Computational notebook: a nanobody against a Streptomyces anti-sigma factor antagonist

The target is an anti-sigma factor antagonist from Streptomyces, possibly one domain of it, and the binder is a nanobody. The site poses a mixed chemical problem. Target helices offer a nonpolar surface built from Leu85, Ile89, Ala90, Leu117 and Val123, while Arg93 and Arg96 bring positive charge and Ser82, Thr86, Thr118 and Gln122 bring polar groups. A binder has to cover the greasy part without leaving the charged and polar parts unanswered.

Structures and outcomes here are all computed predictions; none has been measured at the bench.

Target sequence: MNPPDARKDTATHTRQSPAPDDQQHAPHVDVRRTGTDRHLVTVRDALDLHTAHQLADALQPLLLTDGHSVLLDLSGVTFLDSTGLTCLIAAYRTARTNGARLVLIAPSERVRHMLALTGVDQVLRSYPTPDSVPDWSAR

Starting nanobody, the first reference: QVQLQESGGGLVQAGGSLRLSCAASGNISDFLSIGWYRQAPGKEREFVAAIILEEITNYADSVKGRFTISRDNAKNTVYLQMNSLKPEDTAVYYCASDFGRYWGQGTQVTVSS

Folding the sequences together gives this model.
Amino acid sequence: MNPPDARKDTATHTRQSPAPDDQQHAPHVDVRRTGTDRHLVTVRDALDLHTAHQLADALQPLLLTDGHSVLLDLSGVTFLDSTGLTCLIAAYRTARTNGARLVLIAPSERVRHMLALTGVDQVLRSYPTPDSVPDWSAR
Amino acid sequence: QVQLQESGGGLVQAGGSLRLSCAASGNISDFLSIGWYRQAPGKEREFVAAIILEEITNYADSVKGRFTISRDNAKNTVYLQMNSLKPEDTAVYYCASDFGRYWGQGTQVTVSS
């Protein structure tokens, strides 16, 4: 009475454009070098118990280098909880210990409210765009 | 497992003072933050005060100037000194570490008018 026909696999080759640099796939965490001493790290969706380790793993090697700036783009973050906040503060501590800089880019109004309520915004400075971040190690 | 134990709650008249304590089973230097939240009957739990990275204090606007958070590493304890108490400060006060990852059981503060 209910013949399940669940197989809808398609073996066809997916359409493929030439792959220009601006073809964006949005992994949960993306790392892009934007200068000799500067990286842009982008996080999307949730920063929580299930995802914080991906961010921590991406940030750790960047924050061990004296004189480096890491700009953490939060514009795509829609949810942030205590585990995510802990991840951000642990990263800040790593940066401070090693002479690196960690700043936040473009947190949404909801995320900014959470950062303010918890006091994390007194530790991690936010900027609306990467261009608005002052040079730290301009040499 | 982290355990947090609050004490110091009680009944106090408006304008009075109380000092809450939060004793931790682990070393409080291991927490990235530790602080206080409160929940009044029928309301959501709200932030009160915290110490971040052992050095930065943050307060909710409703308690600034009246409440002071401090720590004593030798006693492994965090304190909340609450002055100029108001009836709207009536709540269960919870100690929490790492932005609410670990919670104590709570201590009742009741401010009578």

In the modelled starting complex, binder Phe99 in CDR3 sits among target Ser82, Leu85, Thr86, Ile89, Thr118 and Val120. From CDR2, binder Ile52 and Leu53 cover Ile89, Glu55 pairs with Arg96, and Asn58 hydrogen-bonds to Gln122 and to the backbone of Leu117. A mutation written L53P turns leucine 53 into proline. Each mutant is compared with the reference, the best design so far.

1. The first mutant carries L53P, in CDR2 of the binder. In this model, L53P appears to leave the binder much worse at binding the target, so the reference stands. Leu53 lies against target Ile89, Tyr92 and Arg93. With Pro53 the model settles on no trustworthy arrangement, so no new contacts can be read. Proline is rigid and cannot donate a backbone hydrogen bond, which may upset the loop.

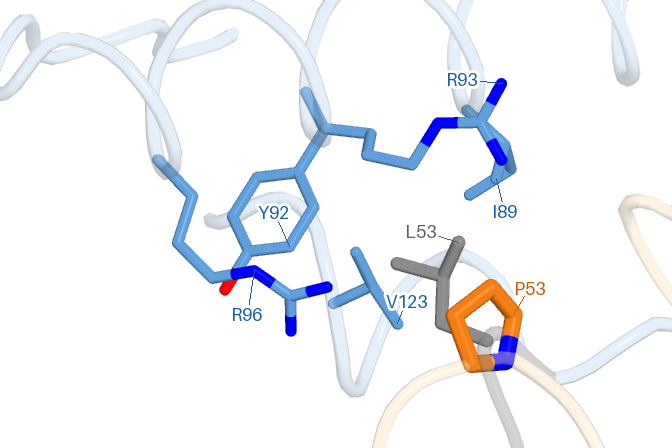
L53P laid onto the earlier design's pose, with the old side chain gray, the new one orange and target residues Ile89, Tyr92, Arg93, Arg96 and Val123 blue. Here and below, any dashes link polar atoms that lie close in one sampled model; some don't hold up in repeat predictions, and the text doesn't count them.

2. The next mutant carries F99D, in CDR3. The binder is altered by F99D, and its predicted grip on the target is greatly loosened; the reference stands. Phe99 fills a largely nonpolar patch between target Ser82, Leu85, Thr86, Ile89, Thr118 and Val120. Asp99 yields no reliable placement. The likely reason is that a charged group pays a high price for being buried among greasy side chains.

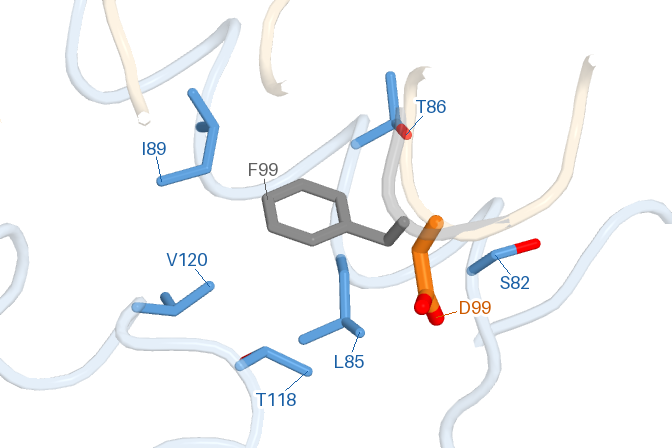
F99D laid onto the earlier design's pose, near target Ser82, Leu85, Thr86, Ile89, Thr118 and Val120.

3. This mutant carries F99W at the same CDR3 position. Bearing the F99W substitution, the binder is predicted to bind the target less strongly, and the reference stands. Trp99 keeps most of Phe99's neighbors, loses Ser82, and adds a side-chain hydrogen bond to the backbone of Thr118. The whole pose shifts, however: binder Phe47 gains Thr118 and Gly119, while Leu32 leaves Ile89, and Ile52 and Asn58 both leave Gly119. Tryptophan is probably too bulky to fit here without displacing its surroundings.

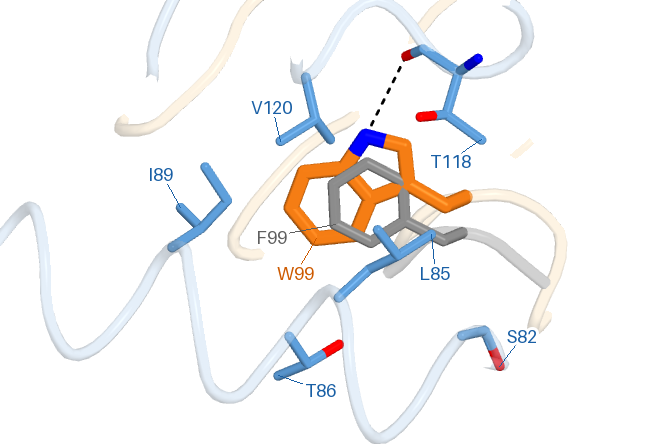
F99W beside target Ser82, Leu85, Thr86, Ile89, Thr118 and Val120.

4. This mutant carries E55D, in CDR2. E55D is predicted to strengthen binding to the target, and it is carried forward into a new reference. Glu55 forms a salt bridge with target Arg96, and Asp55 forms the same one. The negative charge that suits this arginine is kept on a shorter side chain, but the contacts alone do not explain the gain.

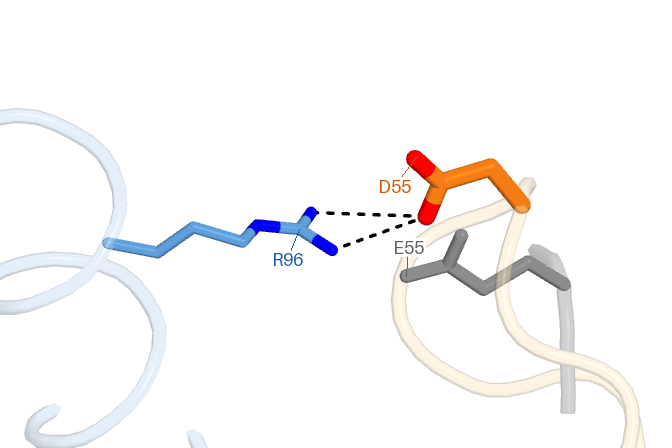
E55D facing target Arg96.

5. This mutant carries N58S, near the end of CDR2. For binding to the target, N58S is predicted to be beneficial, and it joins E55D in the reference. In the current reference, Asn58 makes only marginal contact with target Gly119 and Gln122. Ser58 rests against Gln122, and its side chain hydrogen-bonds to the backbone of Gly119. A small hydroxyl group may simply suit this tight polar spot better than the larger amide.

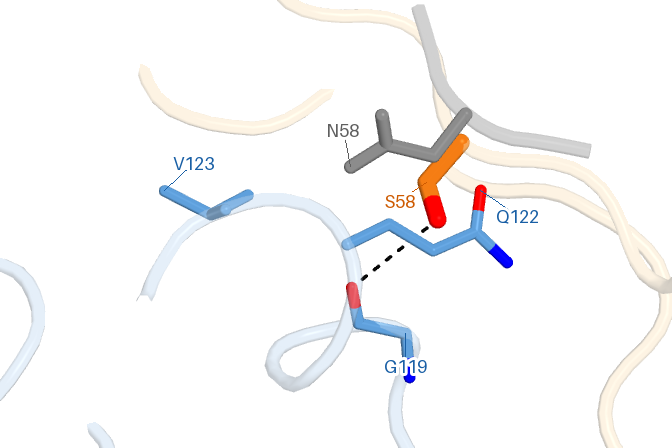
N58S near target Gly119, Gln122 and Val123.

6. This mutant carries T57L, also in CDR2. In comparison to the reference, the binder carrying T57L shows no real change in predicted affinity for the target, and the mutation is not kept. Thr57 has no steady contact with the target, and Leu57 only grazes Gln122. Elsewhere, binder Ile56 loses its contact with target Tyr92. Added grease probably counts for little where there is almost nothing to cover.

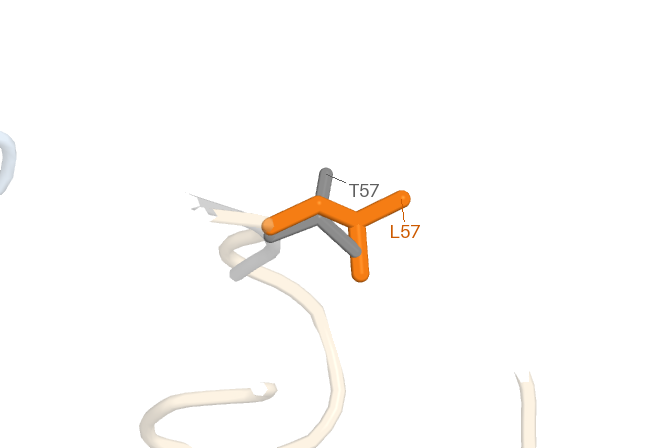
T57L in CDR2, with no target residue close enough to be drawn.

7. This mutant combines I52L and T57L in CDR2 with G100P in CDR3. In this model, the three together appear to leave the binder better at binding the target, and all are carried forward. Leu52 keeps Ile89 and exchanges Val123 for Val120. Leu57 touches Val123 lightly, and Pro100 covers Leu117, which Gly100 does not reach. Binder Tyr37 also gains Leu117, and Leu53 gains Thr86 and Ala90; in return, Leu32 loses Thr86 and Ile89, and Phe47 loses Leu117. More nonpolar contact may help, but the gain cannot be divided among the mutations. T57L is neutral alone in the previous reference, while I52L and G100P are not tested separately.

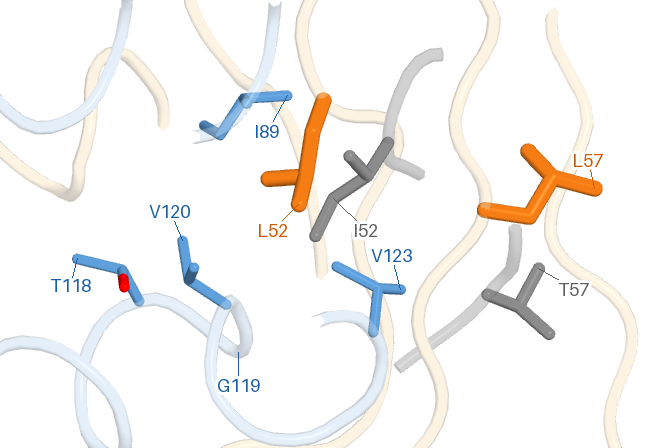
I52L and T57L with target Ile89, Thr118, Gly119, Val120 and Val123.

8. This mutant combines L52V, Y59K and P100T. The binder is altered at three places, and its predicted grip on the target is greatly loosened; the reference stands. Leu52 touches target Ile89 and Val120, Pro100 covers Leu117, and Tyr59 only brushes Gln122. None of the replacements has a dependable position in the model. Two of them trim or replace nonpolar surface and the third adds a positive charge, but which one does the harm is unknown.

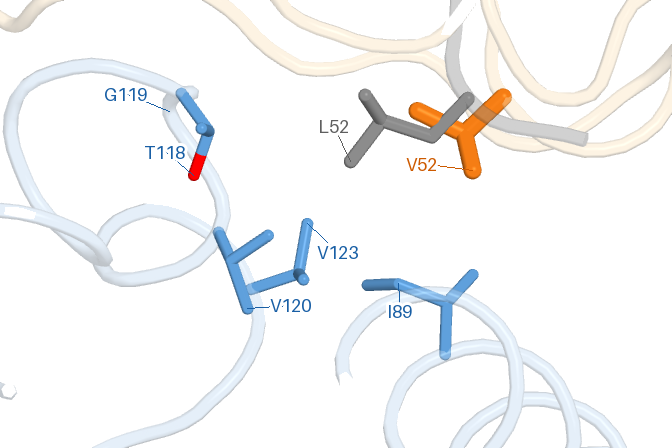
L52V near target Ile89, Thr118, Gly119, Val120 and Val123.

9. This mutant combines L53G, Y59F and F99P. Bearing these substitutions, the binder is predicted to bind the target less strongly, and the reference stands. Leu53 touches Thr86, Ile89 and Ala90, and its backbone hydrogen-bonds to Arg93; Gly53 keeps only a faint contact with Ile89. Pro99 retains Ser82 alone of Phe99's neighbors, and Phe59 grazes Gln122 just as Tyr59 does. Binder Leu32 moves onto Leu85, Thr86 and Ile89, yet Tyr37 and Pro100 lose Leu117, and Lys64 loses its hydrogen bond to Gln122. The loss of nonpolar surface probably matters, though the mutations cannot be judged singly.

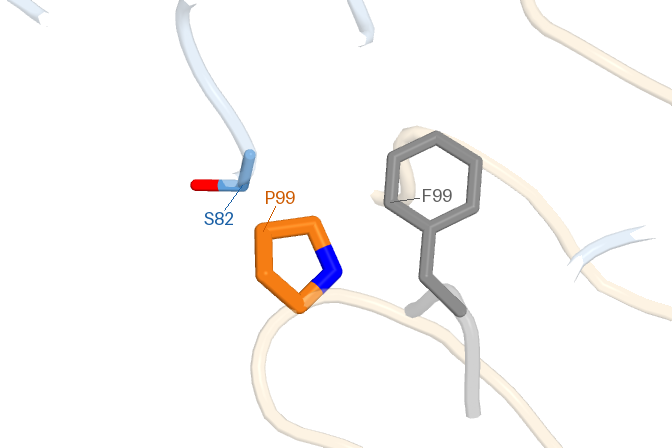
F99P, with the old binder laid onto the new pose, near target Ser82.

10. This mutant carries L53D alone. L53D is predicted to weaken binding to the target, and the reference stands. Asp53 gains a salt bridge with target Arg93 but gives up Thr86, Ile89 and Ala90, along with the backbone hydrogen bond to Arg93. The new charge pair apparently does not repay the lost nonpolar cover.

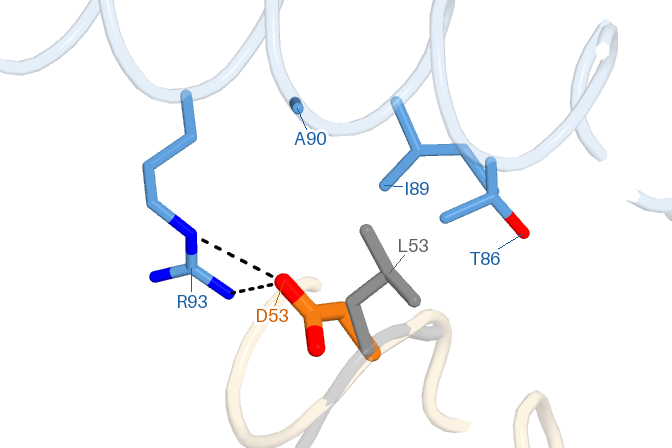
L53D near target Thr86, Ile89, Ala90 and Arg93.

11. This mutant combines L53Y, I56Y and S58T, all in CDR2. For binding to the target, the combination is predicted to be strongly detrimental, and the reference stands. Leu53 covers Thr86, Ile89 and Ala90, Ile56 touches Tyr92, Arg93 and Val123, and Ser58 hydrogen-bonds to the backbone of Gly119. The model finds no convincing placement for the new residues. All three are larger than what they replace, so crowding is a plausible cause, with no way to say at which position.

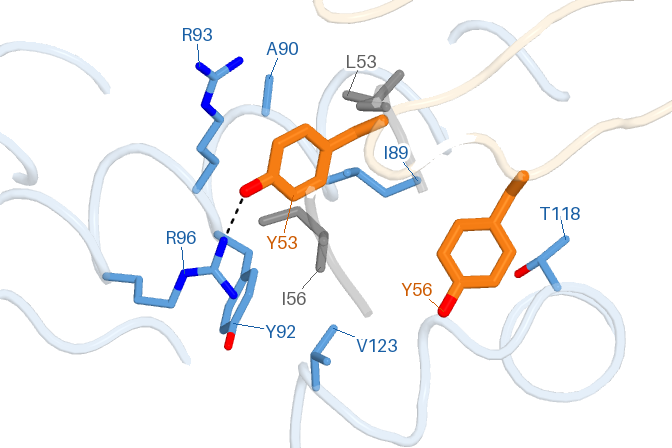
L53Y and I56Y near target Ile89, Ala90, Tyr92, Arg93, Arg96, Thr118 and Val123.

12. This mutant combines S58Y, Y59T and F99P. In comparison to the reference, the binder carrying them shows a large predicted loss of affinity for the target, and the reference stands. At stake are Ser58's hydrogen bond to the Gly119 backbone and Phe99's contacts with Ser82, Leu85, Ile89 and Thr118; Tyr59 contributes little. No replacement can be placed with confidence. Bulk at 58 and a missing aromatic ring at 99 are both suspects, and the trial does not separate them.

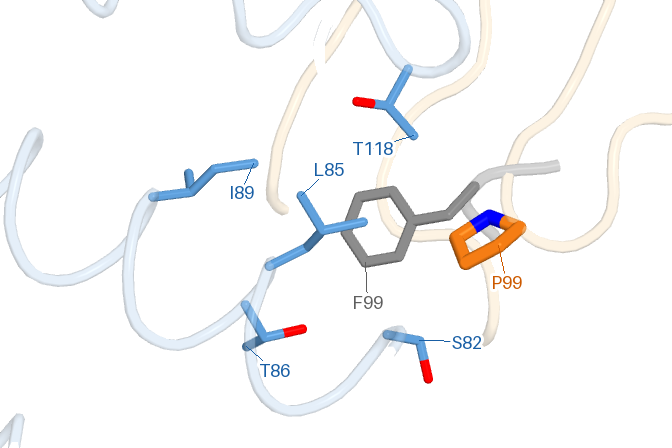
F99P near target Ser82, Leu85, Thr86, Ile89 and Thr118.

13. This mutant carries L53S alone. In this model, L53S appears to leave the binder worse at binding the target, and the reference stands. The side chain of Ser53 hydrogen-bonds to Arg93, and binder Asp55 gains a salt bridge with Arg96. Contact with Thr86, Ile89 and Ala90 is gone, however. As with Asp53, polar gains seem not to make up for the missing nonpolar side chain.

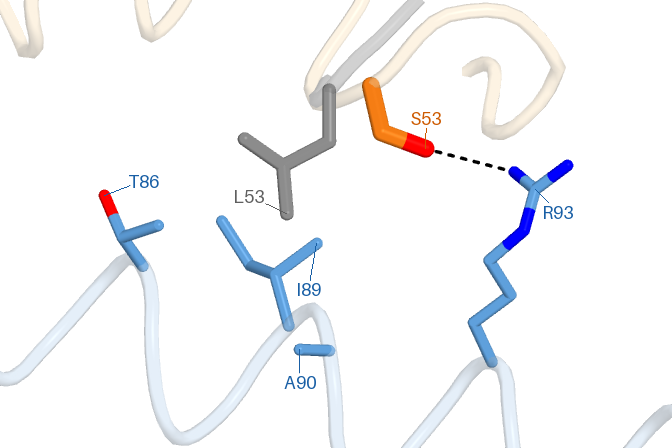
L53S near target Thr86, Ile89, Ala90 and Arg93.

14. This mutant carries F99V alone. The binder is altered by F99V, and its predicted grip on the target is greatly loosened; the reference stands. Val99 still touches Ser82 but no longer reaches Leu85, Ile89 or Thr118. Binder Leu32 moves onto Leu85, Thr86 and Ile89, while Leu52 loses Ile89, Pro100 loses Leu117 and Lys64 loses Gln122. Valine is nonpolar but probably too small to fill the space left by the ring.

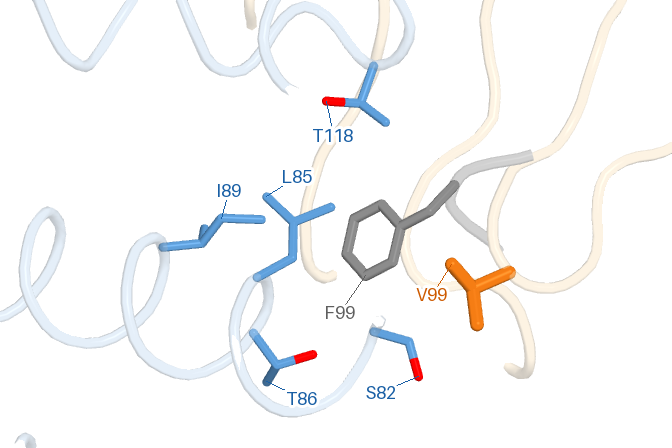
F99V near target Ser82, Leu85, Thr86, Ile89 and Thr118.

15. This mutant combines L53V, I56E and F99G. Bearing these substitutions, the binder is predicted to bind the target far less strongly, and the reference stands. The positions involved cover Thr86, Ile89 and Ala90 (Leu53), Tyr92, Arg93 and Val123 (Ile56), and the Phe99 patch. The model gives no reliable position for any replacement. Each removes nonpolar surface, a likely cause, but their shares remain unknown.

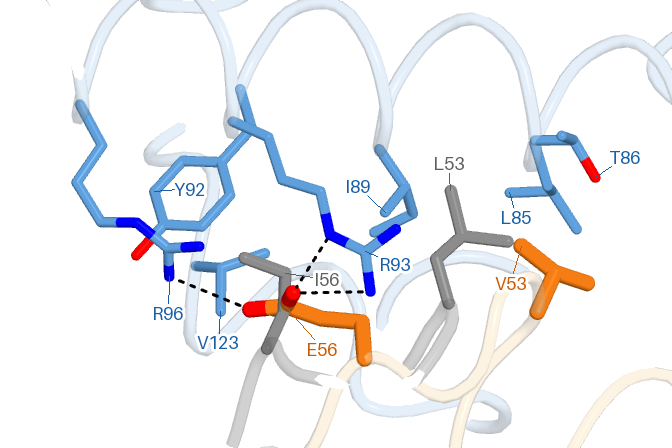
L53V and I56E near target Leu85, Thr86, Ile89, Tyr92, Arg93, Arg96 and Val123.

16. This mutant carries L52A alone. L52A is predicted to weaken binding to the target greatly, and the reference stands. Leu52 sits against Ile89 and Val120, and Ala52 has no trustworthy placement. Alanine is nonpolar but short, so it probably leaves this part of the greasy surface uncovered.

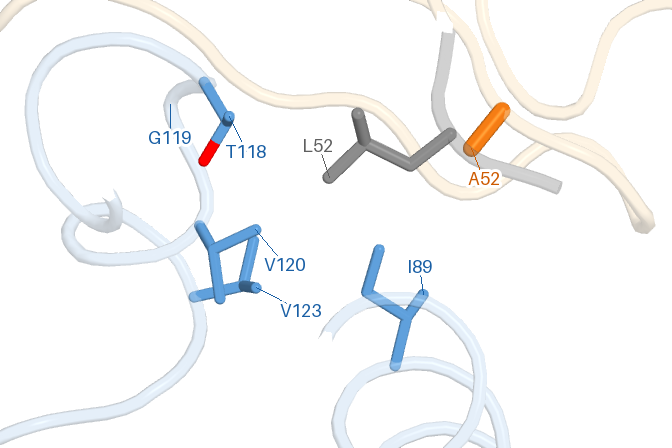
L52A laid onto the earlier design's pose, near target Ile89, Thr118, Gly119, Val120 and Val123.

17. This mutant carries D55Y alone. For binding to the target, D55Y is predicted to be strongly detrimental, and the reference stands. In this reference, Asp55 forms its salt bridge with target Arg93. Tyr55 still lies against Arg93 but carries no negative charge to pair with it, which probably accounts for much of the loss. Binder Pro100 also loses Leu117.

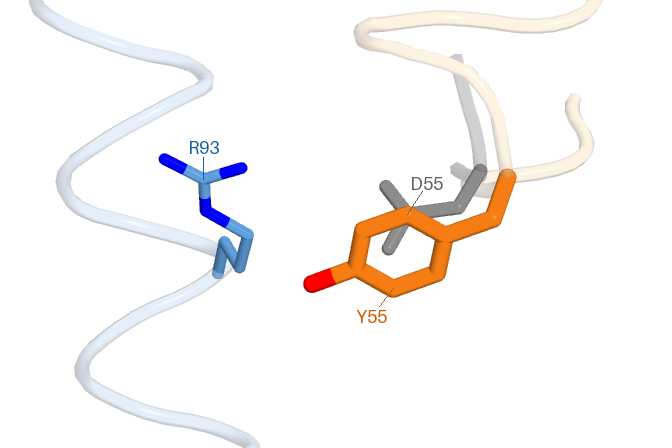
D55Y facing target Arg93.

18. This mutant carries Y59H alone. In comparison to the reference, the binder carrying Y59H shows no real change in predicted affinity for the target, and the reference stands. Tyr59 and His59 both make only slight contact with Gln122. Where a side chain does so little, exchanging one ring for another probably has little to disturb.

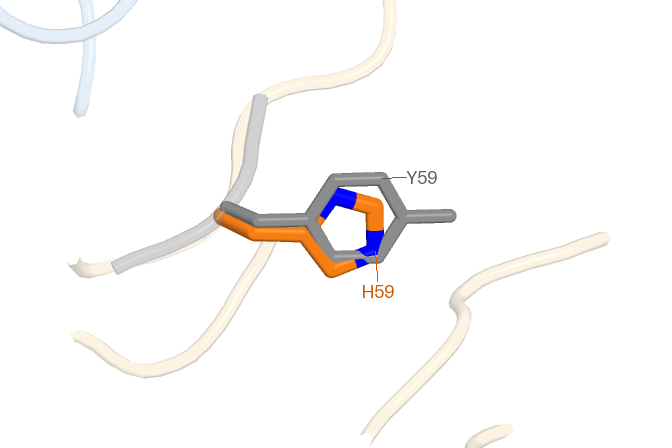
Y59H in CDR2, with no target residue close enough to be drawn.

The best design is therefore the mutant from paragraph 7, which carries I52L, E55D, T57L, N58S and G100P. It is predicted to bind far better than the starting nanobody, and its modelled interface is confident.

Final sequence: QVQLQESGGGLVQAGGSLRLSCAASGNISDFLSIGWYRQAPGKEREFVAAILLEDILSYADSVKGRFTISRDNAKNTVYLQMNSLKPEDTAVYYCASDFPRYWGQGTQVTVSS

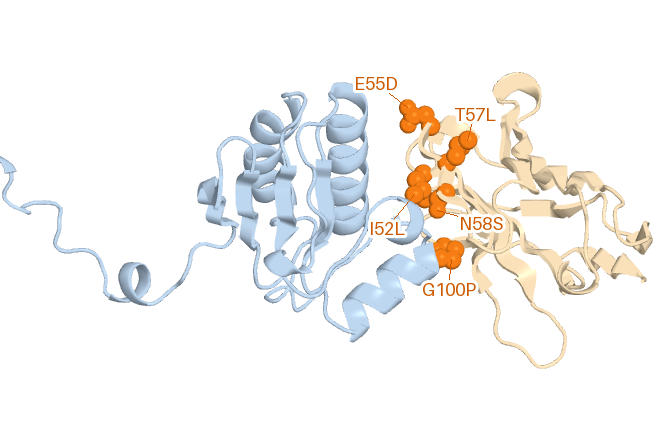
The whole final complex, with the target pale blue, the binder pale orange and the side chains that differ from the start as orange spheres.

What this target wants from a binder, as far as the predictions go, is nonpolar cover first and well-placed polar contacts around it. Position 99 favors phenylalanine: tryptophan is worse, and valine and aspartate are much worse. Proline and glycine there appear only in losing combinations. Position 53 favors leucine over serine, aspartate and proline, even when the polar replacements reach Arg93; glycine, tyrosine and valine are tested only alongside other changes. Position 52 needs a sizeable nonpolar side chain, since alanine fails badly. Leucine arrives there within a winning combination, so its edge over isoleucine is unproven.

Position 55 needs a negative charge for the target's arginines. Aspartate is favored over glutamate, and tyrosine loses heavily. Position 58 favors small, polar serine over asparagine, while threonine and tyrosine remain unresolved within failed combinations. Proline at 100 offers useful-looking cover for Leu117, again without separate proof. Positions 57 and 59 carry little of the interface, and the single mutations T57L and Y59H are neutral. The predictions favor avoiding charge or lost bulk at 99, polar replacements at 53, and loss of the acid at 55.